# Antibody recognition of an acidic surface on an Lrp/AsnC regulator

A surface rich in carboxylates is difficult to bind, because each charge that a partner buries must be compensated for the water it loses. The site studied here, on an Lrp/AsnC family transcriptional regulator from Halobacteriales, posed this problem across helices, strands and loops, where acidic residues lay among occasional arginines and hydrophobic groups.

The target sequence was: MVRAFIMTRVETGHAEGVLAEVSGFERVTEAKVVAGDFDLVVEAEGEEVYDVLHSASNAIRGLTHVVDTKTYVCLE

The starting antibody Fv was: VH: EVKLVESGGGLVKPGGSLKLSCAASGFAFAYYRMSWVRQTADKRLEWVASISTEGKTYYSGSVKGRFTISRDIARNILYLQMSSLRSEDTAMYYCARVKGAKGGLDYWGQGTLVTVSA VL: DVVVTQTPLSLPVSLGDQASISCRSSQSLLSSSGYNYLEWYLQKPGQSPKLLIYKASNRDSGVPDRFSGSGSGTDFTLKISRVEAEDLGVYYCFQSYSDVQTFGGGTKLEIK

This is the structural model for those sequences.
């Protein structure tokens, strides 16, 4: 089981809408609006790194109003 | 609005085949795990099959080898191909969306009835 | 296969009562990420099942706060603090931990 955190930057005023979309994706286990340099923290998991990158990180990155993502794959 | 509409149910003889469809709308179909769940006349629920975002398939022991779950992402359709049907396959068949990673079935269709009878 | 066992099978109540339904799993449903993959569903007469609780304790959107889920590992409980007429129907627990998923046998909540 591979875990990752995907830090997501969202266009001003769109954090709640993006949160709602992301929270339903199969590889997303949790998502929260946060304060700081990013607007969302998204937790993801999959059997392989490909699952997380393809079905969570890239899926989020392709959403309307998502400006940027940074993905941190957990080593443990 | 999320919507799931099953079709393709009907009466079929034992040993026969039937293909169910589920038309999906209102969500990013490609990024959700999808499931088929059936309910027998005694109100018991049985998970039948699931298909992951990456196209990996999972089956209950009672249907493995006889049923095939598949999807057409471009058309937003989930399928269940049923073969070698038996009387115990008689049930209402629901299409359901899986919420998140190994989450609950948060949207269900209205179901399509399959009756297997001689 | 993971077996989930519900008790009771039938639960007669008066409106306003507290109701409690148990679900026990043949193996732990607690993931390495700390989530319990157990759900609760309600099926009202003539309707499709509806999700109430996911990951053992989280209410789905629109579910009244009189519904609460608790438990971890193998023992789980659904509680209804004050039963209303709209709560009547059959309740199912469901484990989504395993690749082969399973429902409990159901608990019919009905008026005495």
């Amino acid at each position: 089981m591979v875990r990752a955190f995907i830090m997501t930057r969202v266009e001003t005023g769109h954090a709640e809408g993006v949160l709602a979309e992301v929270s339903g994706f199969e590889r997303v286990t949790e998502a929260k609006v946060v304060a700081g340099d990013f607007d969302l923290v998204v937790e993801a998991e999959g059997e392989e790194v490909y699952d997380v990158l393809h079905s969570a990180s890239n899926a989020i990155r392709g959403l309307t109003h998502v400006v940027d993502t940074k993905t941190y794959v957990c080593l443990e | 609005e999320v919507k799931l509409v099953e079709s393709g149910g009907g009466l079929v003889k034992p040993g026969g085949s039937l293909k169910l469809s589920c038309a999906a709308s209102g969500f990013a179909f490609a990024y959700y795990r999808m499931s088929w769940v059936r309910q027998t006349a005694d109100k018991r629920l049985e998970w039948v099959a699931s298909i992951s975002t990456e196209g990996k398939t999972y089956y209950s022991g009672s249907v493995k080898g006889r049923f095939t779950i598949s999807r057409d992402i471009a058309r937003n359709i989930l399928y269940l191909q049923m073969s070698s049907l038996r009387s115990e396959d008689t049930a209402m068949y629901y299409c359901a969306r899986v919420k998140g990673a190994k989450g609950g079935l948060d949207y269900w269709g209205q179901g399509t009835l399959v009756t297997v009878s001689a | 296969d993971v077996v989930v066992t519900q008790t009771p099978l039938s639960l007669p109540v008066s409106l306003g009562d507290q109701a409690s339904i148990s679900c026990r799993s043949s193996q732990s449903l607690l993931s390495s990420s700390g989530y319990n993959y157990l759900e609760w569903y309600l099926q009202k007469p003539g309707q499709s099942p509806k999700l109430l609780i996911y990951k053992a304790s989280n209410r789905d959107s629109g579910v009244p706060d009189r519904f609460s889920g608790s438990g971890s590992g193998t023992d789980f409980t659904l509680k209804i603090s004050r039963v209303e007429a709209e709560d009547l129907g059959v309740y199912y627990c469901f484990q989504s931990y395993s690749d082969v998923q399973t429902f409990g046998g159901g608990t019919k909540l009905e008026i005495k």

Binder residues carry the prefix H: or L: for the heavy or light chain, and target residues have none. Numbering is sequential along each chain. All structures were computed, and each effect was inferred by comparing predicted interfaces, with nothing measured. Every variant was compared with the parent sequence, the best design up to that point.

In the starting model, H:Tyr31 and H:Tyr32 lay against Phe25, while H:Arg33 and H:Glu54 formed salt bridges with Glu26 and Arg27, respectively. The backbone of CDR-H3 was hydrogen-bonded to the same stretch, from Gly24 to Val28.

## The Glu26 loop and the neighbouring strands

With H:T53S + L:S33R introduced, the predicted affinity for the target rose sharply. In CDR-L1, L:Ser33 had only grazed Arg3 and Glu45, whereas arginine formed salt bridges with Glu43 and Glu45, despite approaching the positive Arg3. In CDR-H2, H:Ser53 preserved the hydrogen bonding to Glu26 and exchanged packing on Ser55 for a hydrogen bond. A long cation plausibly suited the acidic strand, although the swaps were not tested separately. Both were carried forward.

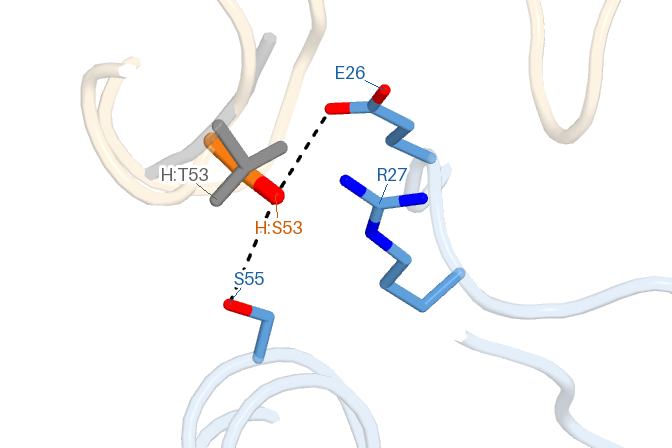
The H:T53S swap beside Glu26, Arg27 and Ser55, with the old side chain in gray, the new one in orange and target residues in blue. Only one of the repeated predictions is pictured each time, with dashes for its possible hydrogen bonds; the text follows the consensus of the predictions, so the two can differ.

The modelled interaction of the H:R33K + H:A101V variant lost strength against the parent sequence. In CDR-H1, lysine still rested on Glu26 but lacked the salt bridge made by arginine. In CDR-H3, valine added packing on Arg27 to the existing contact with Thr29, but gave up a backbone hydrogen bond to Glu26. Either polar loss could have been responsible, and neither swap was kept.

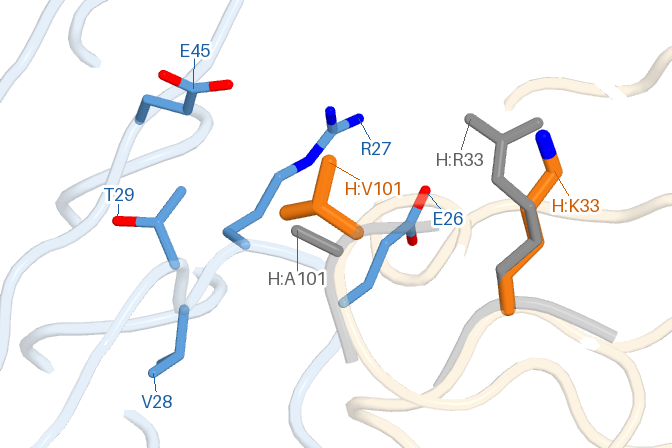
H:R33K + H:A101V, shown with target residues Glu26 to Thr29 and Glu45.

Upon H:V98A + H:G103A, the complex was predicted to form less readily. H:Val98 had brushed Gly24, while H:Gly103 and the new alanines made no lasting contact with the target. Direct contacts therefore explained little, although these positions may have helped to shape CDR-H3. The parent sequence was retained.

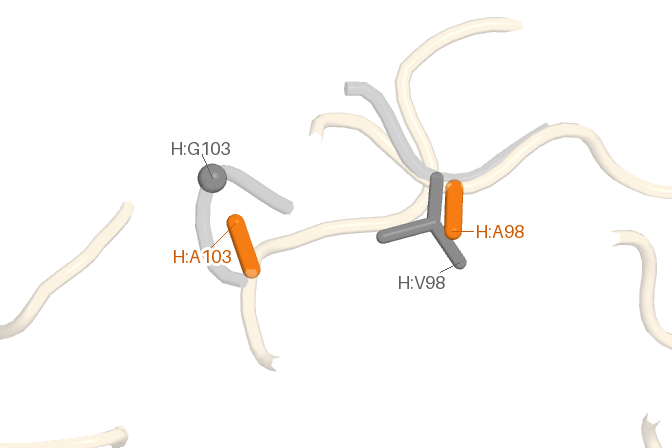
H:V98A + H:G103A, with no target residue near enough to be drawn.

## The Ser23 to Phe25 segment and the acidic flank

The H:Y31H variant was expected to bind less avidly than the parent sequence. Histidine preserved the CDR-H1 contacts with Phe25, Ala59 and the Glu26 backbone, but no longer lay against Ser55, and the adjacent H:Tyr32 lost its packing on Phe25. The smaller, more polar ring probably covered this patch less well, and tyrosine stayed.

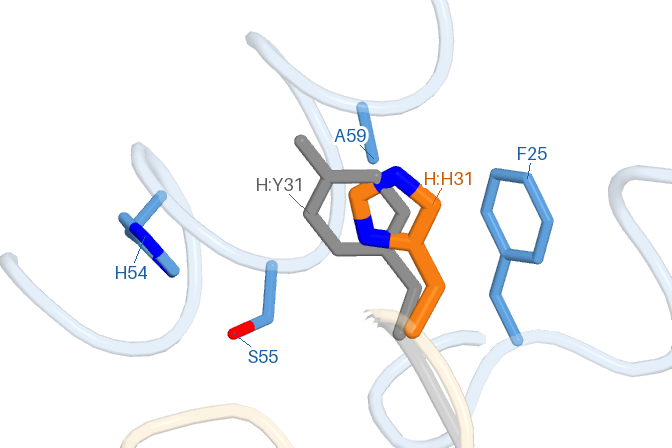
H:Y31H among target residues Phe25, His54, Ser55 and Ala59.

Once H:K99H + L:D99K was in place, the binder was predicted to hold the target more tightly. In CDR-H3, histidine settled against Ser23 and Gly24, where lysine had scarcely reached Gly24. Nearby, H:Ala101 traded contacts with Glu26 and Thr29 for packing and a backbone hydrogen bond at Ser23. In CDR-L3, an aspartate with no stable partner became a lysine paired with Glu47. Closer fit and complementary charge may each have contributed, and both swaps entered the parent sequence.

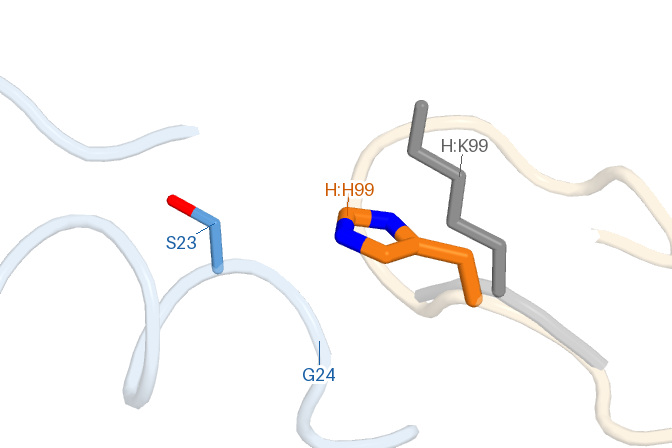
H:K99H next to Ser23 and Gly24 of the target.

Computed binding deteriorated after H:Y32L + L:R33G. Leucine kept the contact with Gly24 but, unlike tyrosine, missed Phe25. Glycine removed the light-chain salt bridges to Glu43 and Glu45, and a new hydrogen bond from L:Tyr35 to Glu43 apparently did not make up the combined losses. The result was consistent with a useful role for L:Arg33 without isolating it, and the variant was discarded.

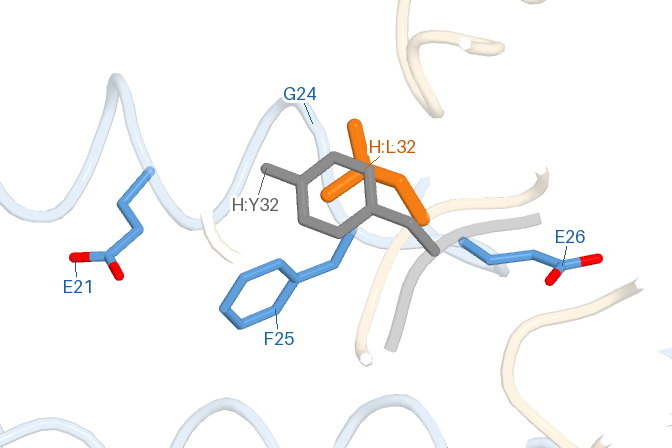
H:Y32L with target residues Glu21, Gly24, Phe25 and Glu26.

With H:G100L introduced, the predicted affinity fell steeply. Glycine had joined the CDR-H3 backbone to that of Gly24 through a hydrogen bond, which leucine gave up while leaning on Glu26. The backbone bond from H:Ala101 to Ser23 and a salt bridge from H:Lys56 to Asp51 also disappeared. Leucine seemed to disturb the pairing of the main chains, at a cost that new contacts elsewhere did not repay, so glycine remained.

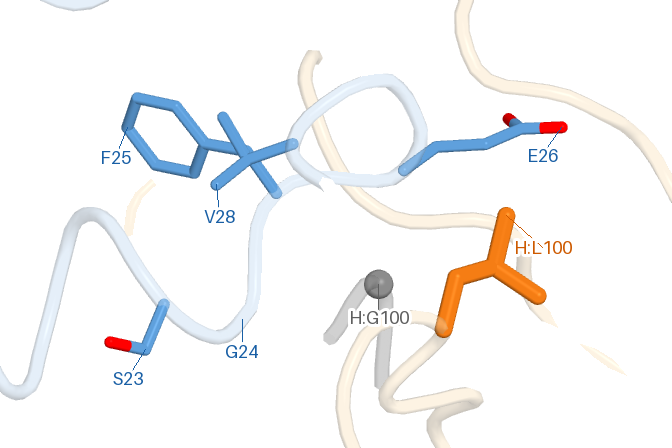
H:G100L alongside target residues Ser23 to Glu26 and Val28.

The predicted interaction of the H:E54Q + H:G100Q variant was much weaker than that of the parent sequence. The swaps neutralized the CDR-H2 carboxylate that had paired with Arg27 and replaced the glycine bonded to Gly24. The binder could not be placed reliably on the target, however, so its new contacts and the share of each swap stayed unknown. Neither was kept.

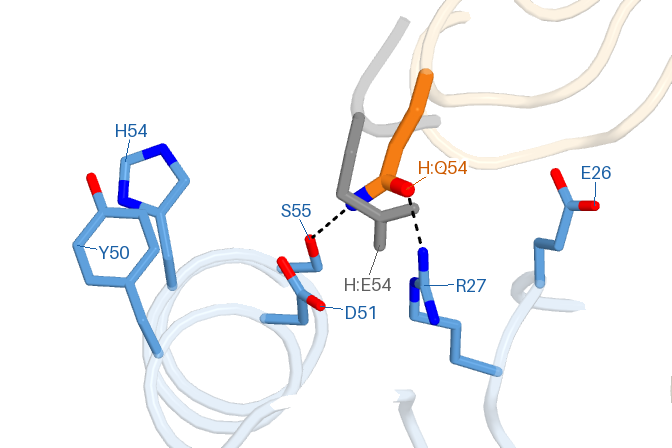
H:E54Q with target residues including Glu26, Arg27, Tyr50, Asp51 and Ser55.

Upon H:Y32R, the complex was expected to form more readily. Arginine lay on Gly24 and Phe25 as tyrosine had, and added a hydrogen bond to the Gly24 backbone. H:Ala28 also came against Phe25, while H:Ser53 exchanged a hydrogen bond to Glu26 for packing. Backbone carbonyls at the end of a helix often lack partners, so a flexible cationic donor probably suited this spot. The swap was carried forward.

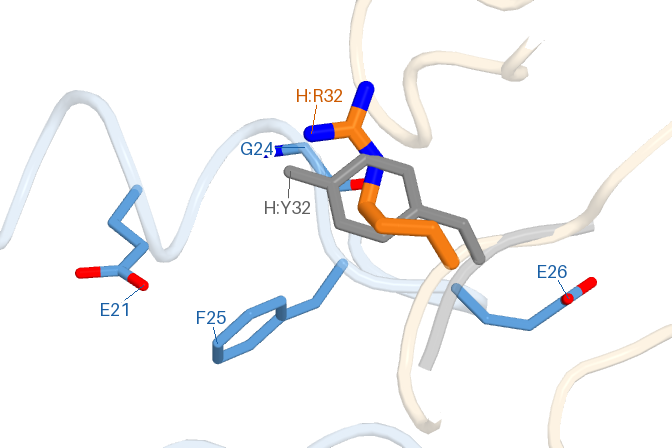
H:Y32R near target residues Glu21, Gly24, Phe25 and Glu26.

## CDR-H1 over Glu21, Phe25 and Glu26

The H:Y31F + H:R33Y variant was predicted to bind less avidly than the parent sequence. Phenylalanine reproduced the contacts of H:Tyr31, but H:Tyr33 merely rested on Glu26, without the salt bridge and backbone hydrogen bond of arginine. H:Arg32 also lost its contact with Phe25, and H:Lys56 its pairing with Asp51. The contacts pointed to the missing charge, although a role for the H:Tyr31 hydroxyl could not be excluded. The variant was set aside.

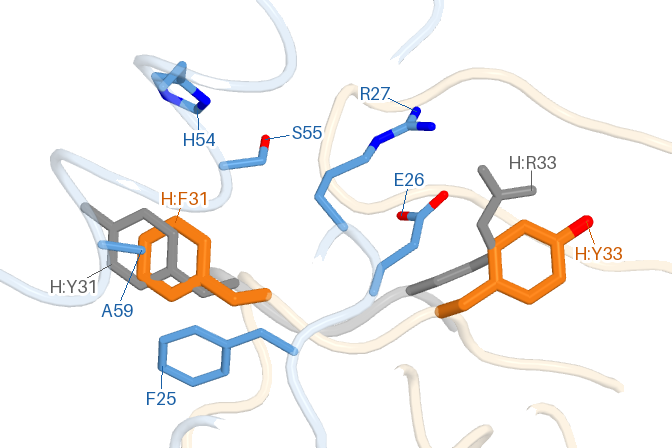
H:Y31F + H:R33Y with target residues Phe25 to Arg27, His54, Ser55 and Ala59.

Once H:A28T was made, the modelled binder held the target about as before. Threonine maintained the packing of alanine on Phe25 and hydrogen-bonded to Glu21 through both backbone and side chain. Such bonds may simply have replaced those the same groups would make with water. Alanine was retained.

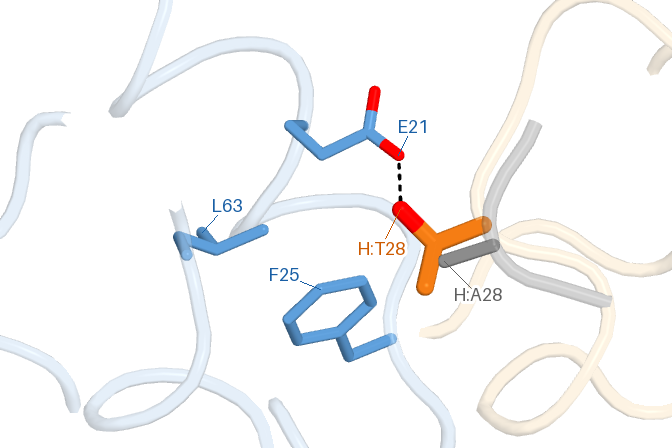
H:A28T beside target residues Glu21, Phe25 and Leu63.

Predicted binding after H:R33K + H:S52G remained comparable. Lysine again touched Glu26 without a salt bridge, and the backbone hydrogen bond from this position was lost too. Position H:52 in CDR-H2 made only glancing contact as either serine or glycine. New hydrogen bonds from H:Ser53 to Glu26 and from H:Ala28 to Glu21 may have compensated. The H:Arg33 salt bridge thus appeared dispensable in this setting, but the parent sequence was left unchanged.

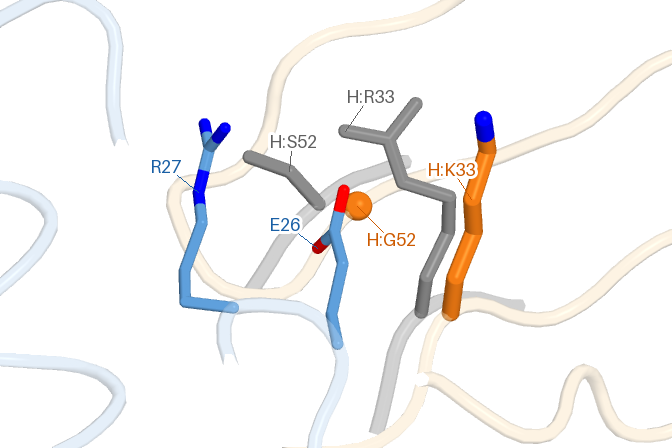
H:R33K + H:S52G with Glu26 and Arg27 of the target.

## The surroundings of Arg27 and the Tyr50 to Ala59 helix

With H:G100Y introduced, the computed affinity held steady. Unlike leucine, tyrosine preserved the backbone hydrogen bond to Gly24. It also lay across Glu26, Arg27, Val28 and Glu45 and hydrogen-bonded to Glu45, while CDR-H2 lost contacts with Tyr50 and Ser55. Although the parent sequence had changed since the leucine variant, the contrast suggested that backbone pairing mattered more here than side-chain size. The swap was not carried forward.

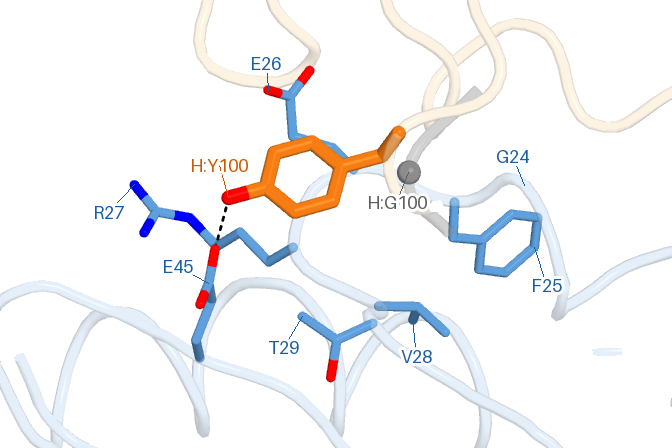
H:G100Y with target residues Gly24 to Thr29 and Glu45.

The modelled interaction of the H:Y31S + H:S53P variant lost a great deal of strength against the parent sequence. H:Ser31 still met Phe25 and the Glu26 backbone but fell short of Ala59. Proline, which has neither an amide hydrogen nor a hydroxyl, stayed against Glu26 without the hydrogen bonds that H:Ser53 had made to Glu26 and Ser55. Reduced packing and missing donors were both plausible causes, and both swaps were dropped.

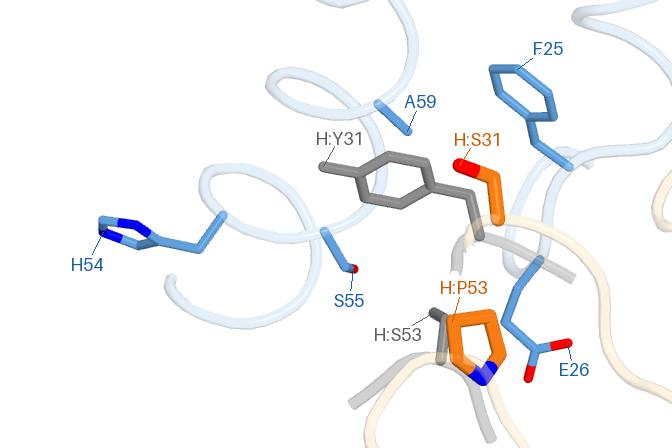
H:Y31S + H:S53P among target residues Phe25, Glu26, His54, Ser55 and Ala59.

Upon H:R32Y + H:E54S, the complex was predicted to form far less readily. The return to tyrosine removed the hydrogen bond to Gly24. Serine gave up the glutamate's salt bridge to Arg27, its hydrogen bond to Ser55 and its packing on Tyr50 and Asp51, and L:Lys99 parted from Glu47. Since tyrosine and arginine alone had differed by a smaller margin, shortening H:Glu54 probably added to the loss. The parent sequence stood.

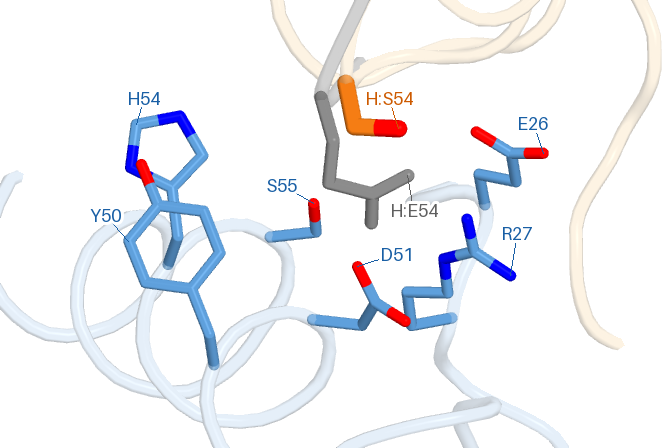
H:E54S with target residues including Glu26, Arg27, Tyr50, Asp51 and Ser55.

The H:Y31G + H:E54D variant was expected to bind less avidly than the parent sequence. Glycine preserved the backbone bond to Glu26 but had no side chain to lay on Phe25 and Ala59. Aspartate still paired with Arg27, yet lacked the packing and hydrogen bonding of glutamate along the Tyr50 to Ser55 stretch. Charge and backbone bonding apparently did not suffice when both side chains were shortened, and neither swap was kept.

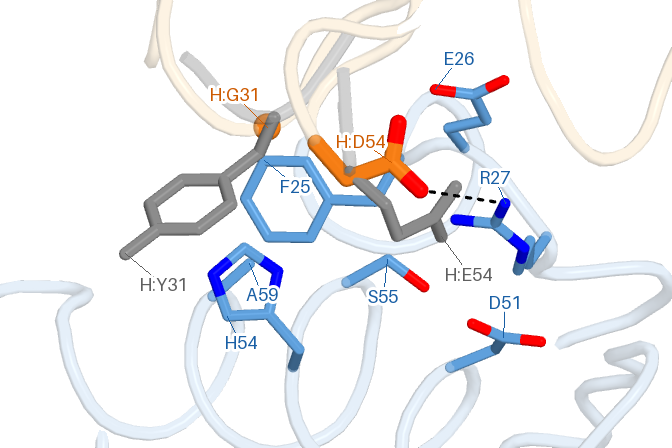
H:Y31G + H:E54D with target residues including Phe25, Glu26, Arg27, Asp51 and Ala59.

## The interface as a whole

The best design carried H:Y32R + H:T53S + H:K99H + L:S33R + L:D99K. Its interface was modelled with confidence, and it was predicted to bind far more strongly than the starting Fv.

Its sequence was: VH: EVKLVESGGGLVKPGGSLKLSCAASGFAFAYRRMSWVRQTADKRLEWVASISSEGKTYYSGSVKGRFTISRDIARNILYLQMSSLRSEDTAMYYCARVHGAKGGLDYWGQGTLVTVSA VL: DVVVTQTPLSLPVSLGDQASISCRSSQSLLSSRGYNYLEWYLQKPGQSPKLLIYKASNRDSGVPDRFSGSGSGTDFTLKISRVEAEDLGVYYCFQSYSKVQTFGGGTKLEIK

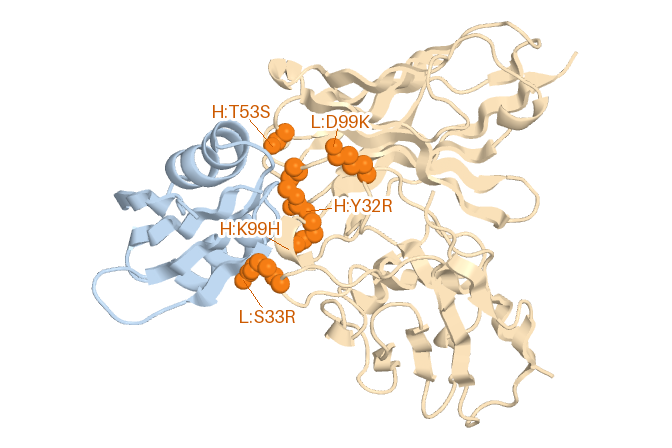
The whole final complex, with the target in pale blue, the binder in pale orange and side chains that differ from the start as orange spheres.

The predictions favored a binder that followed the target backbone from Ser23 to Val28 with hydrogen bonds and covered Phe25. The preferred residues were a large aromatic at H:31, an arginine able both to pack and to donate a hydrogen bond at H:32, and a small hydroxyl residue at H:53. Around this core, they favored long cations at L:33 and L:99, facing Glu43, Glu45 and Glu47, and histidine at H:99 against Ser23, although these and H:Ser53 were only assessed in paired swaps. Charge was best matched locally: even on this acidic target, glutamate was preferred at H:54, where it reached both Arg27 and the adjacent helix. Arginine at H:33 complemented Glu26, with lysine tolerated in one combination.

The predictions disfavored smaller residues at H:31, and variants that put proline at H:53, shortened or neutralized H:Glu54, removed L:Arg33, or altered H:Val98 and H:Gly103 together. At H:100 they accepted glycine or tyrosine, which kept the backbone bond to Gly24, and strongly penalized leucine, which broke it. Extra contacts from H:Thr28 or H:Tyr100 brought no clear gain in predicted affinity.